# Fitting a helical minibinder to a basic patch of lethal factor

This site on lethal factor, the protease of anthrax toxin, posed a problem of charge and shape. Flexible lysines and an arginine lay around a short turn that exposed backbone groups, a proline and a methionine, so a binder had to accommodate both charged and nonpolar surface. All structures and outcomes below came from computer prediction, and none was measured at the bench.

Target sequence: MGGRGASSGDLNDGIGREIVSTKDKDIWSYRHNPNNEQFVDNINTTIKEMQENYNGLMSVINDIYMANIKNGDTVMAFWDSGKGELGINTRYGDIKKMAASYDKCVKKGYHPGRGNKTAEQAVVAHELGHSLTSVVQQKLGSKDFDDVSKKIVKEAQNILNKGLKRKKYPGTMKIAKNISGYATSSNAECIAEATADVYCNGSKAKTESKAVVQALHNFCK

Starting binder: MRRRITRRLRRYMEWLEDIVENSREDGDSAEELEEDIEDFLKEVIPNLDEGEVEMLMEHLRELLRR

The binder had 66 residues, so any residue numbered higher belongs to the target. Each round altered the working design, meaning the best binder up to that point.

## Round 1

Changing glutamate 35 to glutamine left predicted binding about the same. On the binder's second helix, Glu35 had formed a salt bridge and a backbone hydrogen bond with the target's Arg166. Glutamine kept the hydrogen bond and packed against the arginine, suggesting that the charge was dispensable. The starting binder remained the working design.

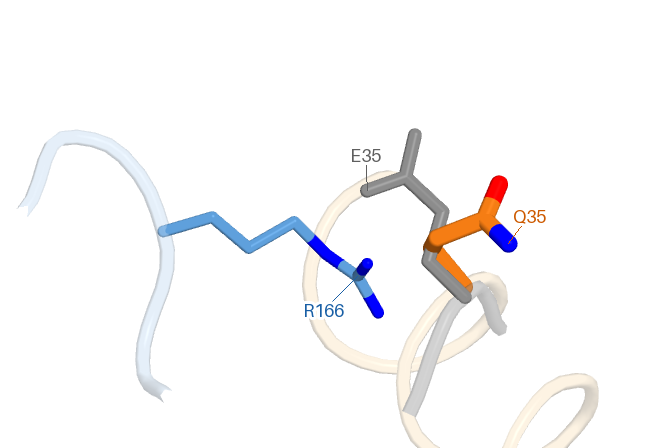
Glutamate 35 to glutamine beside Arg166, with the old side chain gray, the new one orange and target residues blue. These views use one predicted model apiece and draw its polar contacts as dashes; some don't hold up in repeat predictions, and the text doesn't count them.

## Round 2

With aspartate 26 to glutamate and glutamate 43 to methionine, the binder was far less likely to bind, by the model. Asp26, on the first helix, had paired with Lys154 and Lys167, while Glu43, on the second, only grazed Lys177. The variant could not be placed reliably, and neither substitution could be blamed alone. Both were dropped.

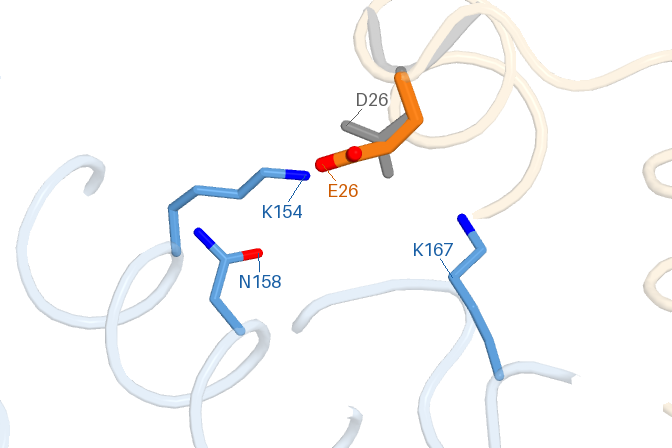
Aspartate 26 to glutamate, overlaid on the earlier pose near Lys154, Asn158 and Lys167.

## Round 3

Aspartate 18 to arginine, together with aspartate 39 to glutamate, was predicted to weaken binding greatly and was discarded. Asp18 had reached from the first helix to hydrogen-bond with Thr172 and the backbone of Thr172 and Met173; Asp39 had paired with Arg166. No dependable complex emerged. Arginine is a poor partner for backbone NH groups, though either change could have contributed.

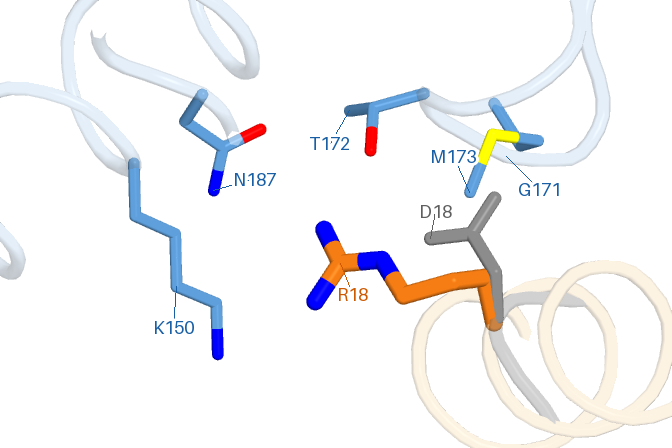
Aspartate 18 to arginine, overlaid on the earlier pose near Gly171, Thr172 and Met173.

## Round 4

Substituting aspartate 26 to asparagine and glutamate 35 to asparagine made binding less likely, by the model. The amides removed charges that had faced Lys154, Lys167 and Arg166, and the binder's position became uncertain. Since position 35 had tolerated a neutral residue, suspicion leaned toward position 26. Neither was kept.

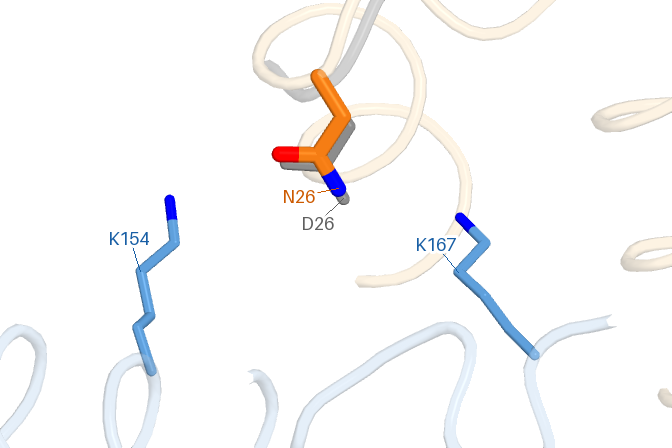
Aspartate 26 to asparagine beside Lys154 and Lys167.

## Round 5

The variant with glutamate 25 to aspartate and glutamate 43 to lysine was predicted to bind much more weakly and was set aside. Its placement was unresolved. The shorter acid may have fallen short of Lys150, Glu25's salt-bridge partner, or Lys43 may have been repelled by Lys177.

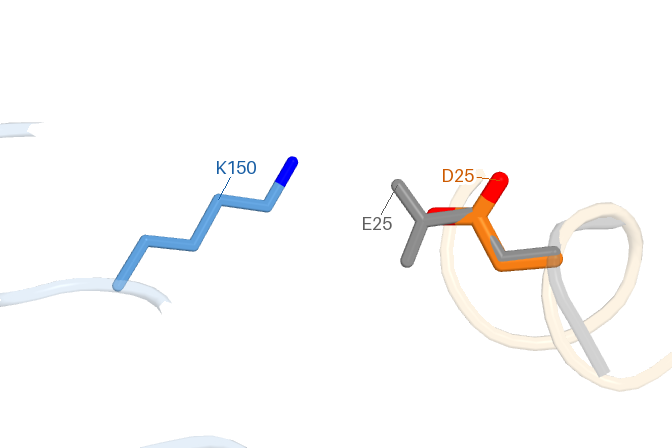
Glutamate 25 to aspartate, overlaid on the earlier pose near Lys150.

## Round 6

Tryptophan 15 to methionine plus aspartate 18 to serine sharply lowered the modelled likelihood of binding. The first helix gave up both the ring that lay against Met173 and Lys177 and the carboxylate beside Thr172. Either loss could explain why no credible complex formed, and the working design stood.

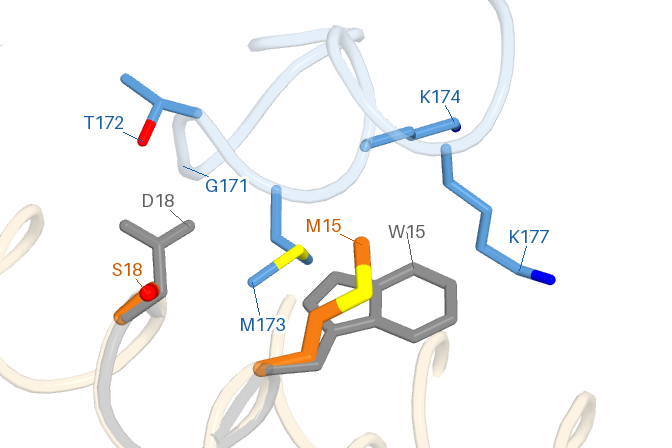
Tryptophan 15 to methionine and aspartate 18 to serine, overlaid on the earlier pose near Thr172, Met173 and Lys177.

## Round 7

After arginine 11 to glutamine and aspartate 18 to proline, predicted binding was far weaker, and both were rejected. Arg11, on the first helix, had hydrogen-bonded to the backbone of Thr184. Proline could not reproduce Asp18's side-chain hydrogen bonds and might have kinked the helix, but without a trustworthy pose the effects were inseparable.

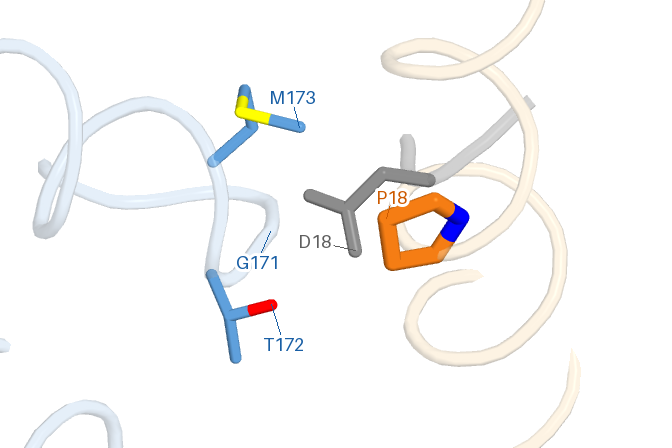
Aspartate 18 to proline, overlaid on the earlier pose near Gly171, Thr172 and Met173.

## Round 8

Aspartate 18 to glutamine with aspartate 28 to arginine left the binder much less likely to bind, by the model. Asp28, in the loop between the first two helices, had paired with Lys167, which arginine would be expected to repel. Position 18 also lost its charge. The variant had no settled placement and was abandoned.

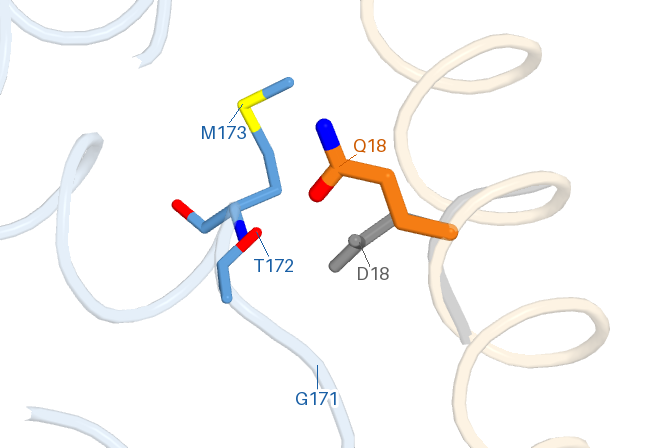
Aspartate 18 to glutamine, overlaid on the earlier pose near Gly171, Thr172 and Met173.

## Round 9

Lengthening aspartate 36 to glutamate made no appreciable difference to predicted binding. This second-helix residue still rested on Pro170 but lost its salt bridge to Arg166. New packing of Ile19 on Pro170 and Glu35 on Arg166 may have compensated. Asp36 was retained.

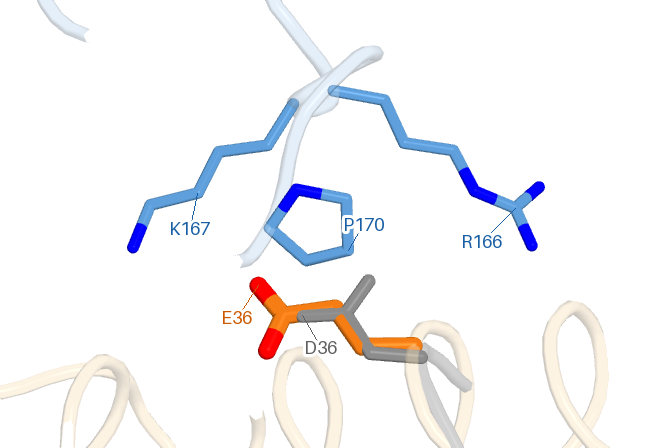
Aspartate 36 to glutamate beside Arg166, Lys167 and Pro170.

## Round 10

The charge reversal glutamate 35 to lysine was predicted to bind about as tightly as the working design and was not adopted. Like glutamine, lysine traded the Arg166 salt bridge for packing and preserved the backbone hydrogen bond, which needs no particular side chain.

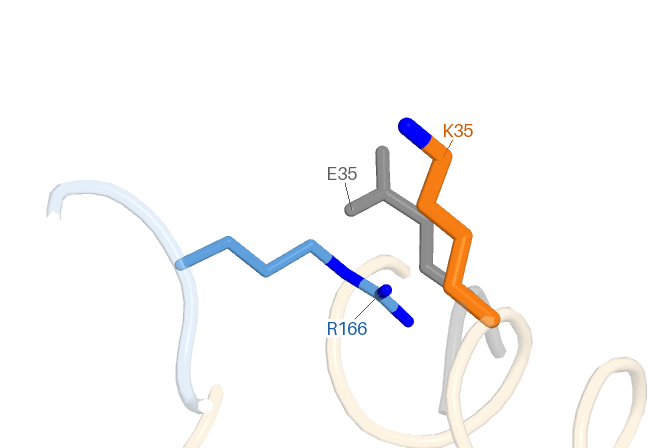
Glutamate 35 to lysine beside Arg166.

## Round 11

Aspartate 26 to glycine made binding far less likely, by the model, so Asp26 stayed. The bridges to Lys154 and Lys167 were no longer possible, and no reliable pose remained. Lost negative charge, a loosened helix end, or both could have been responsible.

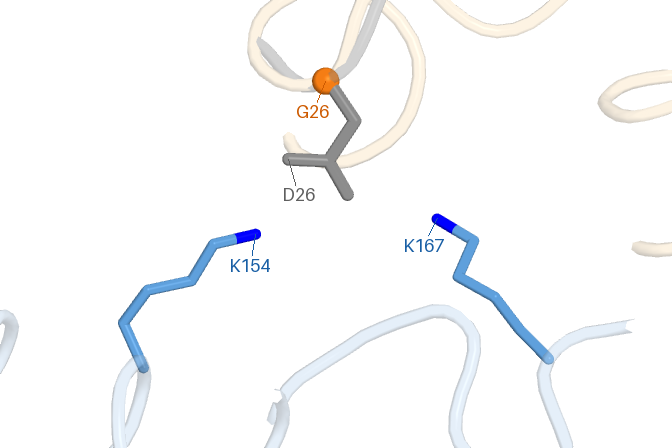
Aspartate 26 to glycine, overlaid on the earlier pose near Lys154 and Lys167.

## Round 12

Combining aspartate 18 to glutamate with asparagine 22 to aspartate left predicted affinity essentially unchanged. Glu18 preserved the hydrogen bonds to Thr172 and Met173. One helical turn along, Asp22 kept Asn22's bond to Gln157, lost the one to Lys167, and engaged Lys154 and the Gly171 backbone. Elsewhere Glu43 gained a bridge to Lys174, while Glu25 lost Lys150 and Asp26 lost Lys154. Gains and losses apparently balanced, and the pair was not carried forward.

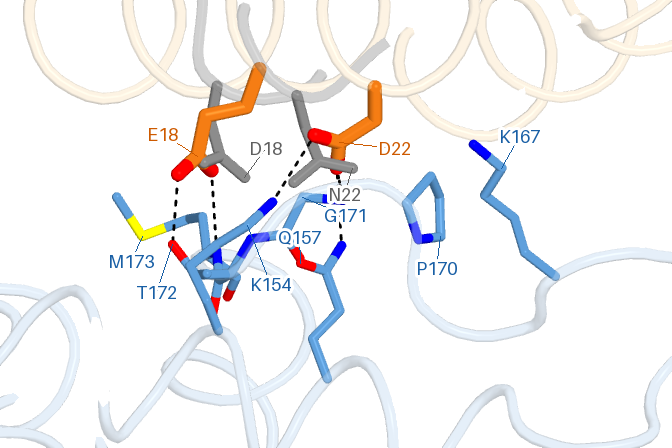
Aspartate 18 to glutamate and asparagine 22 to aspartate beside Lys154, Gln157, Gly171, Thr172 and Met173.

## Round 13

Glutamate 21 to tyrosine and aspartate 39 to threonine together weakened predicted binding and were dropped. They removed the acids paired with Lys150 and Arg166, respectively, one from each contacting helix. The resulting pose was too uncertain to show which mattered more.

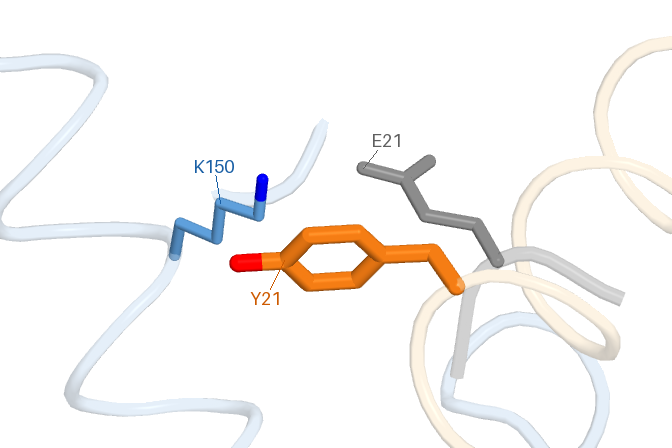
Glutamate 21 to tyrosine beside Lys150.

## Round 14

With only aspartate 18 to asparagine, the binder was predicted to bind far more weakly. Asparagine has nearly the same shape but is neutral and swaps an accepting oxygen for a donor group. The absence of a convincing complex suggested that the Thr172 and Met173 backbone needed a carboxylate, consistent with glutamate being the only tolerated replacement. Asp18 remained.

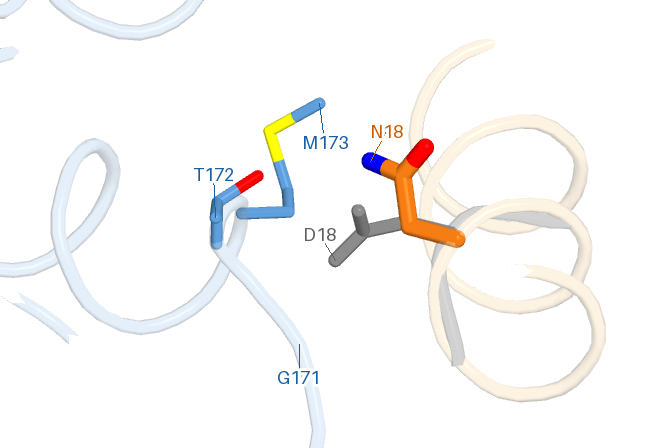
Aspartate 18 to asparagine, overlaid on the earlier pose near Gly171, Thr172 and Met173.

## Round 15

Aspartate 28 to threonine was about as likely to bind as the working design, by the model. The loop's salt bridge to Lys167 dwindled to a glancing contact, perhaps offset by a new bridge from Glu25 to Lys154. The substitution was not kept.

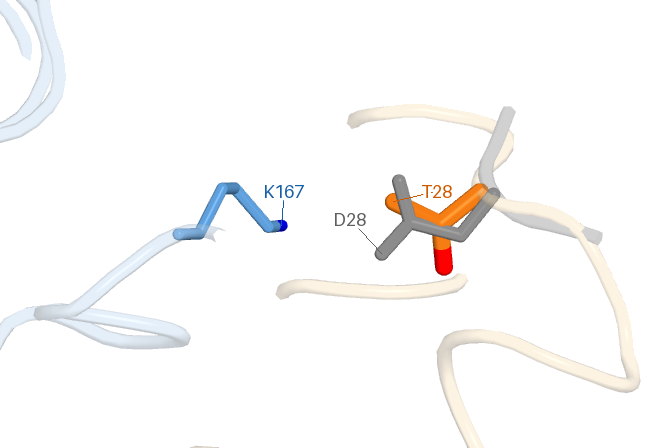
Aspartate 28 to threonine beside Lys167.

## Round 16

Aspartate 26 to glutamate with glutamate 43 to aspartate was predicted to bind much more tightly and became the working design. The binder shifted: Glu26 gave up Asp26's bridges and merely brushed Lys167, while Asp43 packed on Met173. Arg11 gained packing on Ser186 and a hydrogen bond to Asn187. Trp15 left Lys177 and gained Thr172, and Asp18 lost contact with Gly171 and the Thr172 backbone.

Round 2 had also contained Glu26, so aspartate clearly suited this background better than methionine at position 43. Whether Asp43 alone would have sufficed was untested.

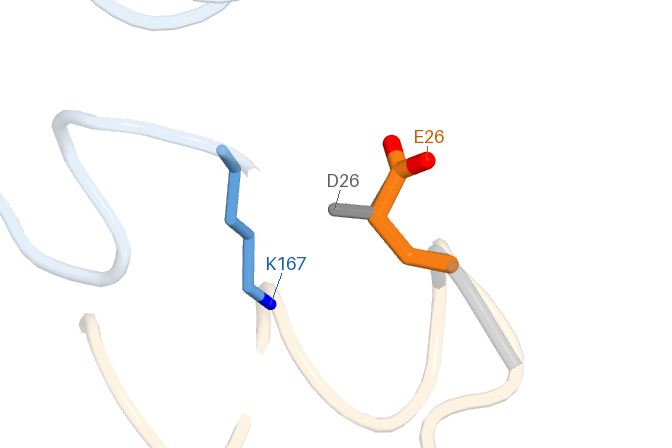
Aspartate 26 to glutamate beside Lys167, with the old binder overlaid on the new pose.

## Round 17

Valine 53 to leucine reduced the modelled likelihood of binding and was rejected. Neither residue, on the third helix, steadily touched the target, yet Val44 lost its packing on Met173. The larger side chain may have disturbed the helical bundle, though the contacts did not establish this.

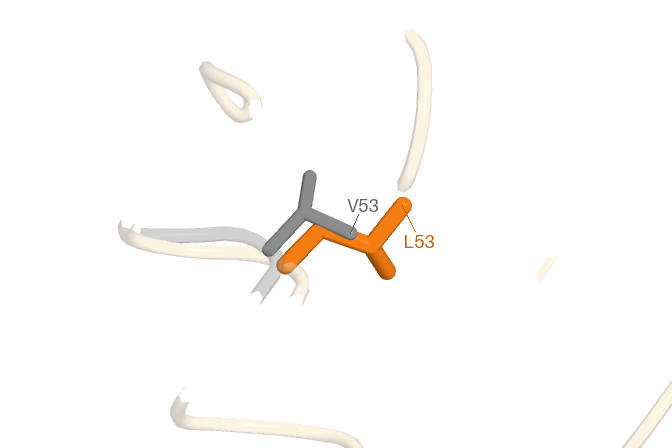
Valine 53 to leucine, with no target residue close enough to be drawn.

## Round 18

Tryptophan 15 to phenylalanine tightened predicted binding and was carried forward. The smaller ring packed on the same residues, Thr172, Met173 and Thr184. Arg11 gained packing on Thr184 and Ser185, and Glu32 formed a backbone hydrogen bond with Arg166, while Asn22 lost packing on Gln157. Less bulk may have let the first helix settle closer.

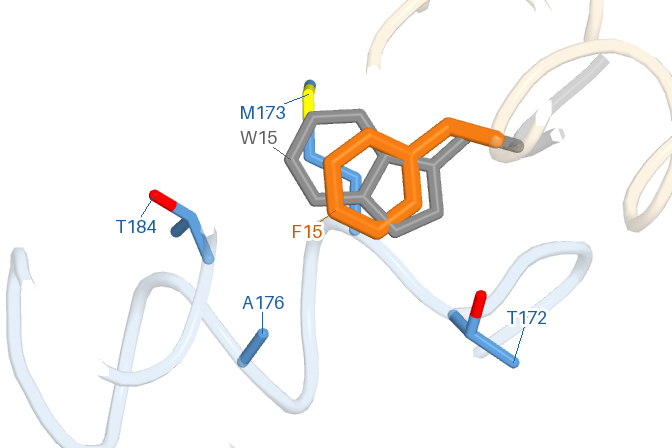
Tryptophan 15 to phenylalanine beside Thr172, Met173, Ala176 and Thr184.

## The final design and what the target favored

The best design carried Phe15, Glu26 and Asp43. It was predicted to bind far more tightly than the starting binder, with a confidently modelled interface.

Final binder: MRRRITRRLRRYMEFLEDIVENSREEGDSAEELEEDIEDFLKDVIPNLDEGEVEMLMEHLRELLRR

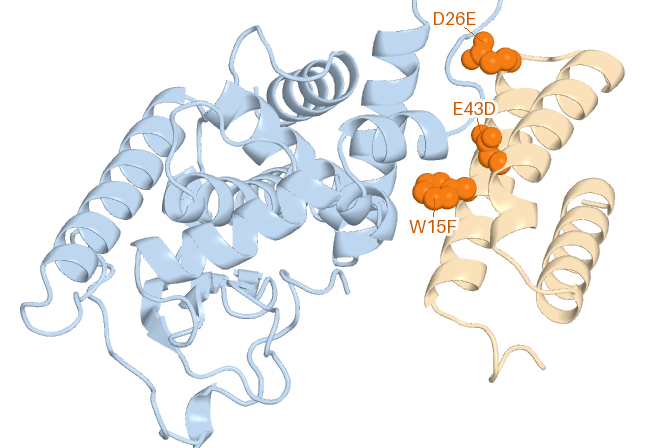
The whole final complex, with the target pale blue, the binder pale orange and side chains that differ from the start as orange spheres.

The predictions favored a carboxylate at binder position 18 beside the target's Thr172, and a compact aromatic ring at 15. Tyr12, Phe15, Phe40, Asp43 and Val44 gathered around Met173, with the short acid at 43 also pairing with Lys177. Arg11 held the stretch from Thr184 to Asn187, although it was never varied alone.

Around that center, the predictions favored an acidic rim: Glu21 facing Lys150, Glu25 facing Lys154, Asp28 facing Lys167, and Glu35 and Asp36 facing Arg166. The individual bridges from 28, 35 and 36 were expendable in the starting pose. The changes to avoid, by the model, were a nonacidic residue at 18, glycine at 26, leucine at 53 and, less certainly, methionine or lysine at 43 or the removal of two rim acids at once.